# Minibinder variants against peanut conglutin

The target is conglutin from Arachis hypogaea.

Target sequence: MRRERGRQGDSSSCERQVDRVNLKPCEQHIMQRIMGEQEQYDSYDIRSTRSSDQQQRCCDELNEMENTQRCMCEALQQIMENQCDRLQDRQMVQQFKRELMNLPQQCNFRAPQRCDLDVSGGRC

Starting binder: NRMFRMMQKMMMRMFKIMMRQIEKHMRRMLQRSGLMSEEEIREFLKRFRNEQFTMHMNFLDALEEEYKRRHPQ

In silico complex, binder last:
Amino acid sequence: MRRERGRQGDSSSCERQVDRVNLKPCEQHIMQRIMGEQEQYDSYDIRSTRSSDQQQRCCDELNEMENTQRCMCEALQQIMENQCDRLQDRQMVQQFKRELMNLPQQCNFRAPQRCDLDVSGGRC
Amino acid sequence: NRMFRMMQKMMMRMFKIMMRQIEKHMRRMLQRSGLMSEEEIREFLKRFRNEQFTMHMNFLDALEEEYKRRHPQ
Repeated sequence: MRRERGRQGDSSSCERQVDRVNLKPCEQHIMQRIMGEQEQYDSYDIRSTRSSDQQQRCCDELNEMENTQRCMCEALQQIMENQCDRLQDRQMVQQFKRELMNLPQQCNFRAPQRCDLDVSGGRC
Repeated sequence: NRMFRMMQKMMMRMFKIMMRQIEKHMRRMLQRSGLMSEEEIREFLKRFRNEQFTMHMNFLDALEEEYKRRHPQ
């Protein structure tokens, strides 16, 4: 039986793994949550029991990485960087960072320790 | 690059302001109609907002791709 040679990048860097997945559902999920939180702080405190369609798509995309748990921080950093220029003020930046740190648990991953989300040269 | 970043922030701010006004108006209309329960109204408006926001983000993504094509640095 013929042995398949290991490929270059078989244990690819987290940068490469993150580049291969579509992070748009994750970006949309988090933006939808922070936009909803700003509108609902004066409204009734009613919990939605349904996850968003974007949340499930986000989790599915993150699971496509070879080493999701190991590369989670880099994925979160990329999501932050992709949306940084669309966050209107420091309050939204902090809300986005908070939701990013909640994202791994929403997808049944462990939250990464000491994940620095200050990206884009400190603009976020 | 700075101008493009400012444009994206402005478009997000405008979307937020416009959606608040639209949702407020629609909520009043749906409440007065009596056709939907309070929970049904909340779920409808949440779905509506999320659908509109998805379209808005897709549009911003398309604008960013066009900007990068014209300014490859």

All structures and changes in binding here are predictions, not measurements.

## Around target Gln32 and Asp85

Trial 1 evaluates Thr54Asn in binder helix 2, which is predicted to hurt binding. Both side chains hydrogen-bond to target Gln32, but binder Met57 loses its packing against target Gln28, as does binder Asp61 against target Lys24. These losses may outweigh new contacts elsewhere. The starting design remains the baseline.

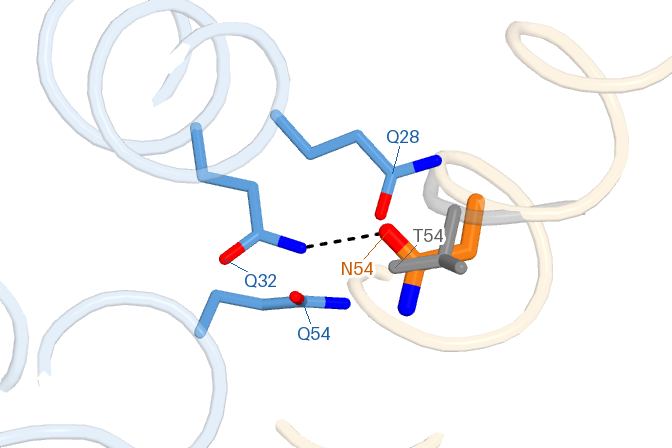
Thr54Asn, with the old side chain gray, the new one orange, and target Gln28, Gln32 and Gln54 blue. Throughout, dashed lines are the polar contacts of just the one model drawn; the text goes by what most predictions agree on, which may be fewer bonds.

In trial 2, with Lys9Arg in helix 1, the binder is expected to hold the target about as before. The side chain keeps its positive charge and moves from target Asp85 to Arg86 and Leu87, apparently an even trade. Lys9 stays.

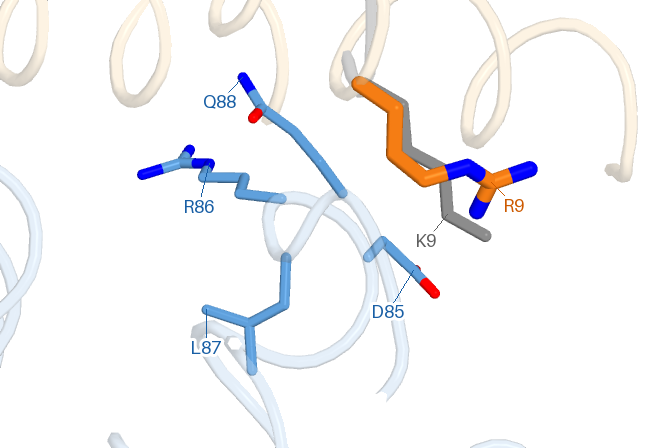
Lys9Arg beside target Asp85, Arg86, Leu87 and Gln88.

Trial 3, Arg5Pro against the baseline: predicted binding is slightly better. This helix 1 arginine rests against target Asp85 but also against Arg123, another positive charge. Proline keeps the Asp85 contact and may relieve that repulsion. It often disrupts helices, though it tends to be tolerated near their beginnings. Pro5 joins the baseline.

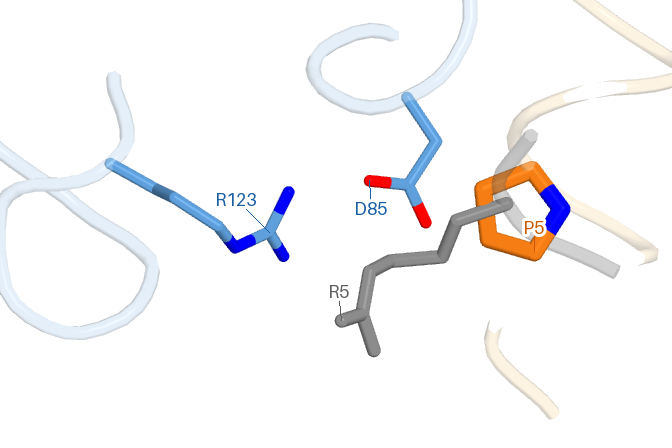
Arg5Pro with target Asp85 and Arg123.

Trial 4 tests Asn50Asp in helix 2, which neither helps nor hurts modelled binding. Asparagine lies against target Gln32, whereas aspartate meets target Arg50. The charges are complementary, but hydrogen bonds to target Gln32 and Gln38 disappear elsewhere, perhaps cancelling any benefit. Asn50 stays.

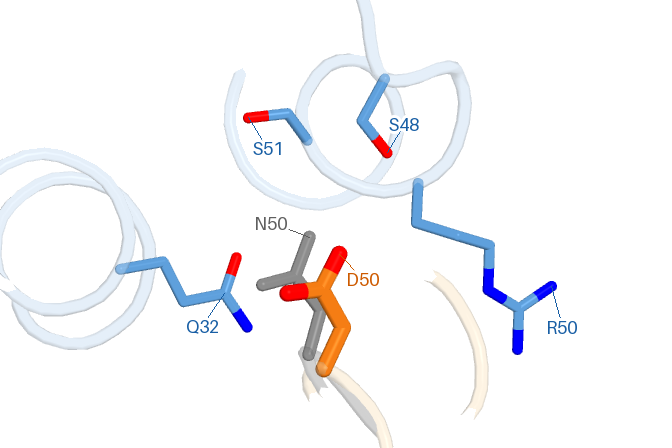
Asn50Asp near target Gln32, Ser48, Arg50 and Ser51.

## The target helix from Lys24 to Met35

Once Thr54His is introduced in trial 5, the binder is predicted to bind more tightly. Threonine's hydrogen bond to target Gln32 gives way to one from histidine to target Gln28, and the ring also reaches target Gln54. Binder Asn50 takes over the bond to Gln32. The larger polar side chain plausibly engages more of this glutamine-rich patch. His54 is carried forward.

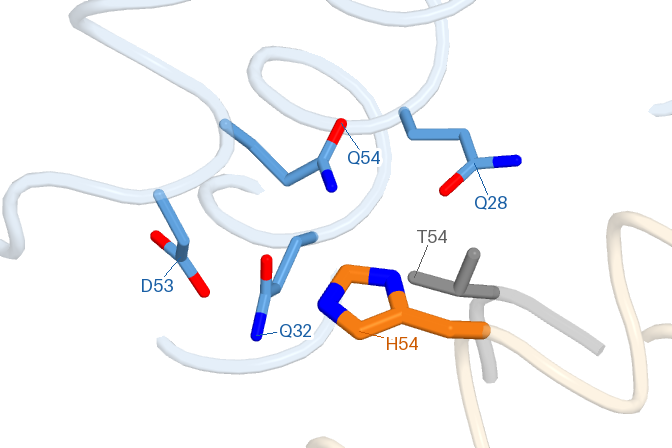
Thr54His among target Gln28, Gln32, Asp53 and Gln54.

Trial 6, Asp61Tyr in helix 2 against the baseline: computed binding is worse. Aspartate forms salt bridges with target Lys24 and Arg86. Tyrosine instead lies against target Lys24 and Gln28 and hydrogen-bonds to Glu27, while binder Met57 loses contact with target Met31. In this background, the ring's contacts seem not to repay the lost charge pairing and hydrophobic packing. Asp61 stays.

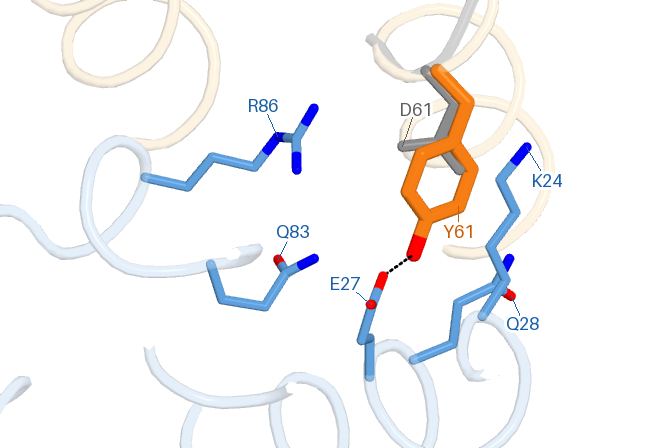
Asp61Tyr with target Lys24, Glu27, Gln28 and Arg86.

Trial 7 evaluates Phe53Leu in helix 2, which helps predicted binding. Phenylalanine contacts target Gln28, Met31 and Gln32; leucine keeps the last two and exchanges Gln28 for Met35. A smaller, branched hydrophobic side chain may fit better against the two methionines. Nearby, binder Arg49 gains a salt bridge to target Glu39 and binder His54 settles against target Gln28. Leu53 enters the baseline.

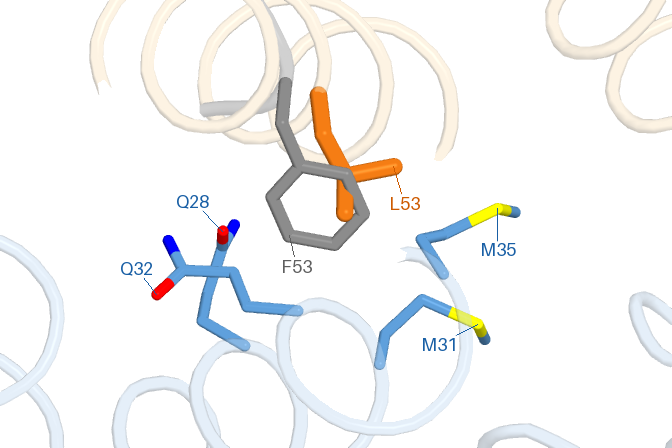
Phe53Leu against target Gln28, Met31, Gln32 and Met35.

## Binder helix 1 and the far end of helix 2

With Glu23Trp in helix 1, the trial 8 binder is expected to bind more loosely. Glutamate sits close to the like-charged target Glu39. Tryptophan removes that pairing, rests on target Glu39 and Asp42, and hydrogen-bonds to Asp42. These local changes look favorable and do not explain the result, although lost helix 2 packing against target Lys24 and Glu27 may contribute. Glu23 stays.

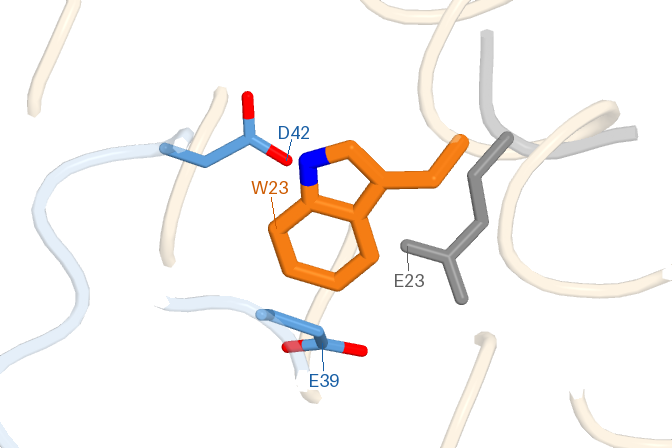
Glu23Trp beside target Glu39 and Asp42.

Trial 9, Arg13Ser in helix 1 against the baseline: predicted binding is equivalent. Both residues only graze target Gln88, which suggests that length and charge matter little here. The mutation is not kept.

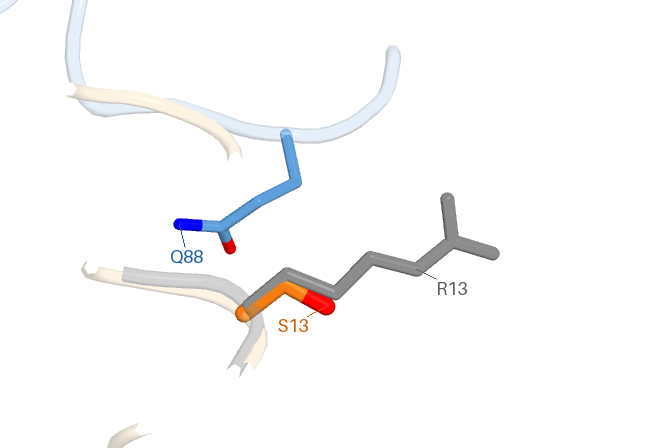
Arg13Ser near target Gln88.

Trial 10 tests Asn58Tyr in helix 2, which leaves computed binding about the same. Asparagine hydrogen-bonds to target Gln28, while tyrosine only brushes it. That bond may be dispensable, or offset by gains such as a salt bridge from binder Arg2 to target Asp85. Asn58 stays.

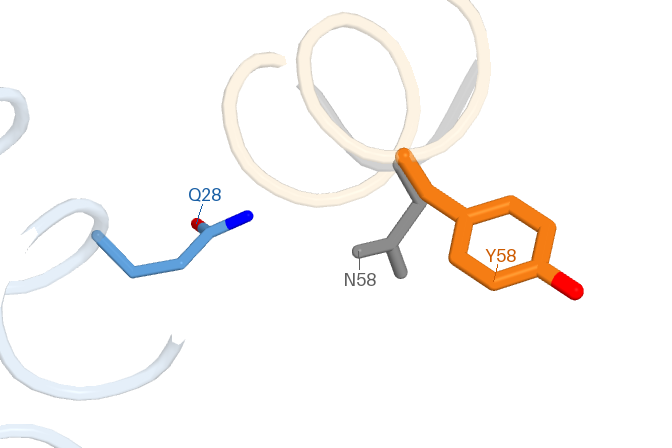
Asn58Tyr with target Gln28.

Once Asp61Gln is made in trial 11, the binder is predicted to bind far more loosely. In the baseline, aspartate touches target Lys24 and forms a salt bridge with target Arg86, despite the nearby negative charge of target Glu27. Neutral glutamine cannot form that bridge, a possible cause. However, the variant cannot be placed reliably on the target, so its contacts are unknown. Asp61 is retained.

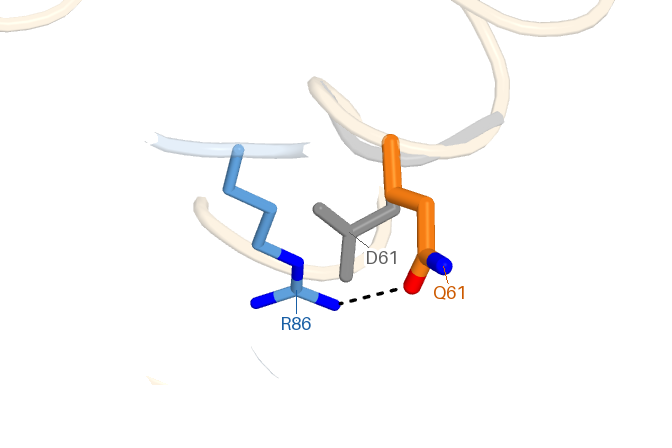
Asp61Gln near target Arg86, with the old binder laid onto the new pose.

Trial 12, Arg20Gln in helix 1 against the baseline: modelled binding is about equal. Arginine has no consistent partner, and glutamine makes only a glancing contact with target Glu39, so little seems to be at stake. Arg20 stays.

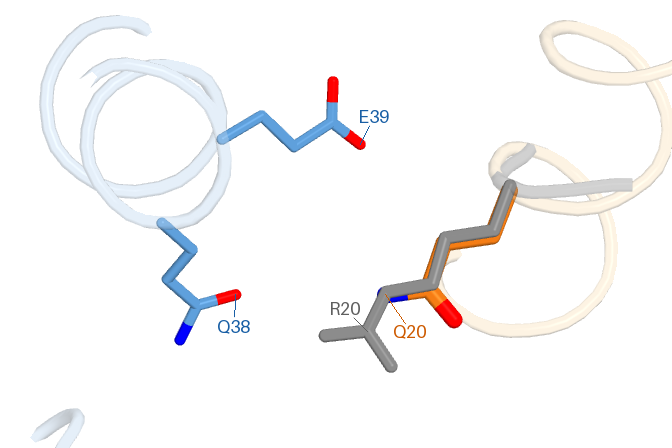
Arg20Gln near target Gln38 and Glu39.

## Along binder helix 2

Trial 13 evaluates His54Asn, which slightly helps predicted binding. Asparagine keeps histidine's packing against target Gln28 but moves the hydrogen bond from Gln28 to Gln32. An amide can both donate and accept hydrogen bonds, which suits these glutamines. Asn54 joins the baseline.

The same residue fares worse than threonine in trial 1, where it bonds to Gln32 without the Gln28 packing. The binder now carries Pro5 and Leu53, and the adjacent leucine may change how asparagine sits, though no variant isolates that effect.

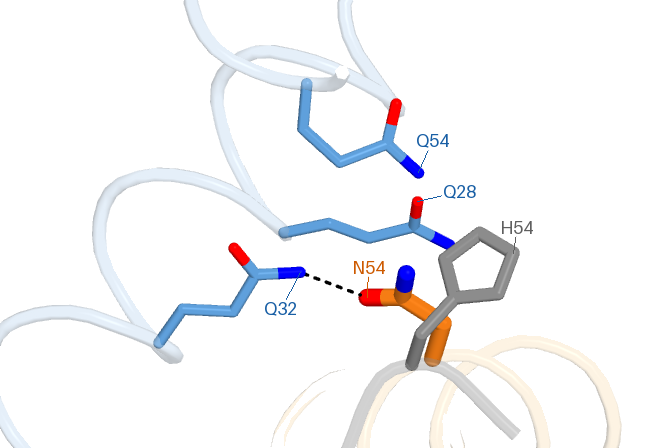
His54Asn among target Gln28, Gln32 and Gln54.

With Arg42Ala in trial 14, the binder is expected to bind as before. Arginine makes no lasting contact in the baseline, while alanine touches target Ile46. This small hydrophobic contact apparently adds little, even alongside a new salt bridge from binder Arg20 to target Asp42. Arg42 stays.

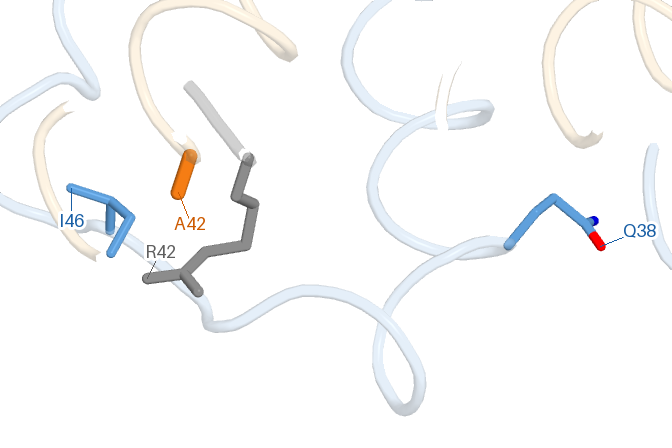
Arg42Ala with target Gln38 and Ile46.

Trial 15, Asp61Tyr against the current baseline: predicted binding is equivalent. The salt bridges to target Lys24 and Arg86 again give way to packing on target Lys24 and Gln28 and a hydrogen bond to Glu27. Unlike in trial 6, the ring also lies against target Arg86. That contact may compensate, even though binder Gln8 and Leu60 lose their hydrogen bonds to Arg86. A negative charge therefore seems not to be essential in every background. Asp61 stays.

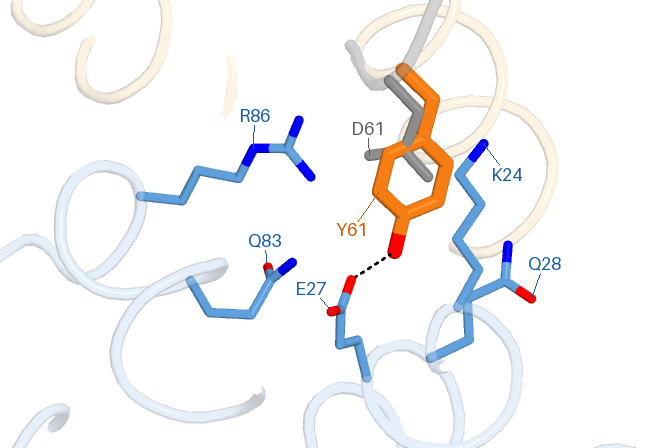
Asp61Tyr among target Lys24, Glu27, Gln28, Gln83 and Arg86.

## The interface rim and target Gln32

Trial 16 tests Pro5Arg, which neither helps nor hurts computed binding. Both residues touch target Asp85, and arginine again approaches the positive target Arg123. Binder Met12 shifts from target Met31 and Arg86 to Met35 and Gln88. Taken with trial 3, this suggests that any repulsion is mild and depends on the rest of the interface. Pro5 is retained.

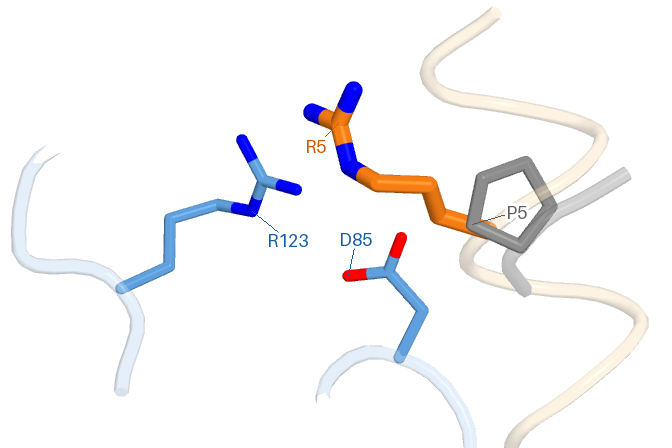
Pro5Arg beside target Asp85 and Arg123.

Once Arg27His is placed in helix 1 in trial 17, the binder is predicted to bind much as before. Neither side chain engages the target consistently, which probably explains the indifference. Arg27 stays.

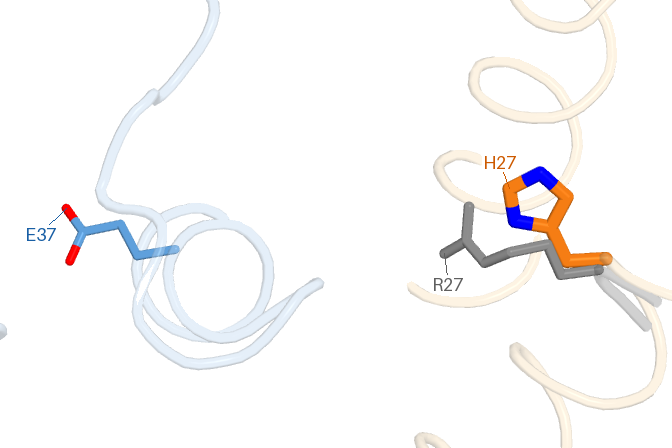
Arg27His with target Glu37.

Trial 18, Asn50Ser against the baseline: modelled binding is slightly worse. Serine keeps asparagine's packing against target Gln32 and adds a hydrogen bond to it, but binder Asn54 loses its own bond to that glutamine. The two binder positions may compete for one partner. Asn50 is retained.

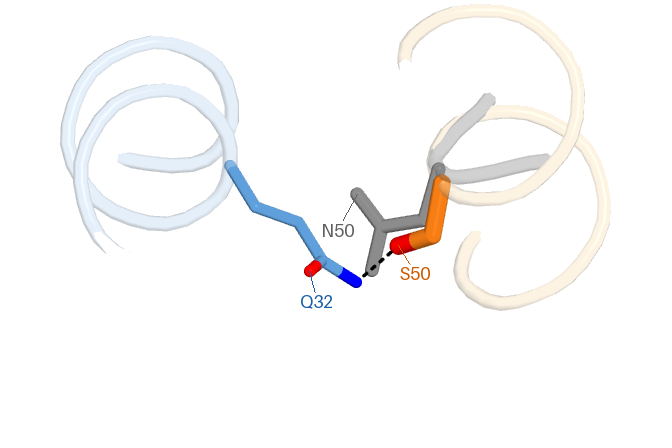
Asn50Ser beside target Gln32.

Trial 19 evaluates Arg42Asn, which has no clear effect on predicted binding. Where arginine has no regular partner, asparagine rests against target Tyr44 and hydrogen-bonds to it. As with alanine, an added contact at this edge seems to count for little. The baseline is unchanged.

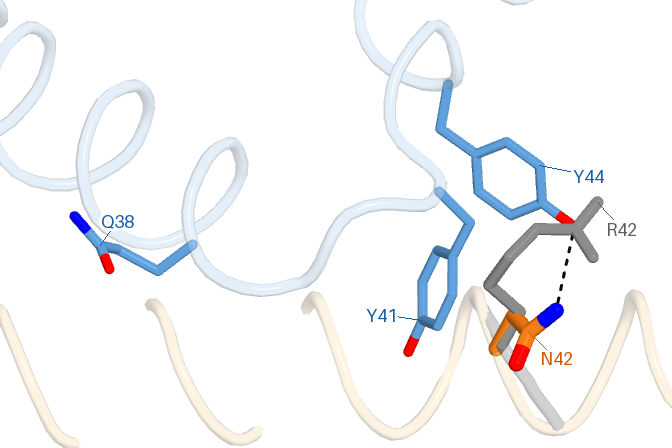
Arg42Asn near target Gln38, Tyr41 and Tyr44.

## The whole interface

The best design is the trial 13 variant, which differs from the start by Arg5Pro, Phe53Leu and Thr54Asn, the last reached by way of histidine. It is predicted to bind far better than the start, and its interface is modelled with confidence.

Final binder: NRMFPMMQKMMMRMFKIMMRQIEKHMRRMLQRSGLMSEEEIREFLKRFRNEQLNMHMNFLDALEEEYKRRHPQ

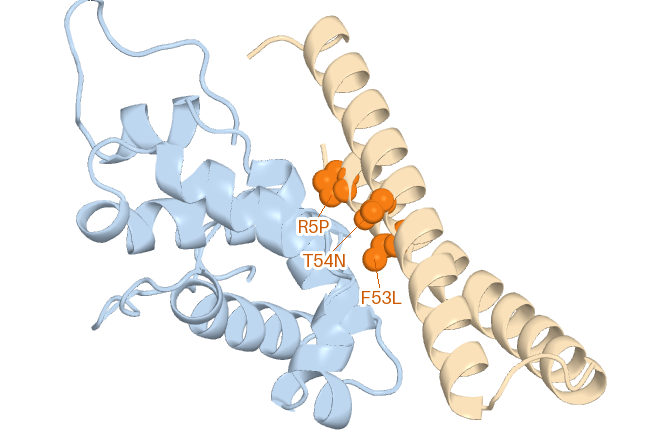
The whole complex, with the target pale blue, the binder pale orange, and the side chains from Arg5Pro, Phe53Leu and Thr54Asn as orange spheres.

The predictions favor a binder that covers two patches of conglutin. On the target helix from Lys24 to Met35, binder Leu53 and Met57 supply hydrophobic packing around target Met31, joined by Met12 from helix 1. Leucine is preferred to phenylalanine at position 53. Target Gln28 and Gln32 call for polar partners, provided by binder Asn50, Asn54 and Asn58. Position 54 is sensitive to context: histidine beats threonine, and asparagine edges out histidine in the Pro5 and Leu53 background, yet asparagine loses to threonine in the starting design. Position 50 accepts aspartate but slightly disfavors serine, and position 58 tolerates tyrosine.

The other patch centres on target Arg86, which is surrounded by binder Gln8, Lys9, Met12 and Leu60 and forms salt bridges with binder Asp61 and Glu64. Aspartate is the most dependable residue tried at position 61, with tyrosine matching it in only one background. Beside target Asp85 and Arg123, proline at binder position 5 offers at most a small advantage over arginine. The roles of binder positions 8, 12, 57, 60 and 64 rest on modelled contacts alone, since none is mutated.

The predictions argue most strongly against glutamine at binder position 61, and also against tryptophan at 23. The substitutions tried at peripheral positions 13, 20, 27 and 42 leave expected binding about the same. What they favor overall is a compact hydrophobic fit against the target's methionines, hydrogen-bonding side chains at its glutamines, and acidic partners for its Lys24 and Arg86.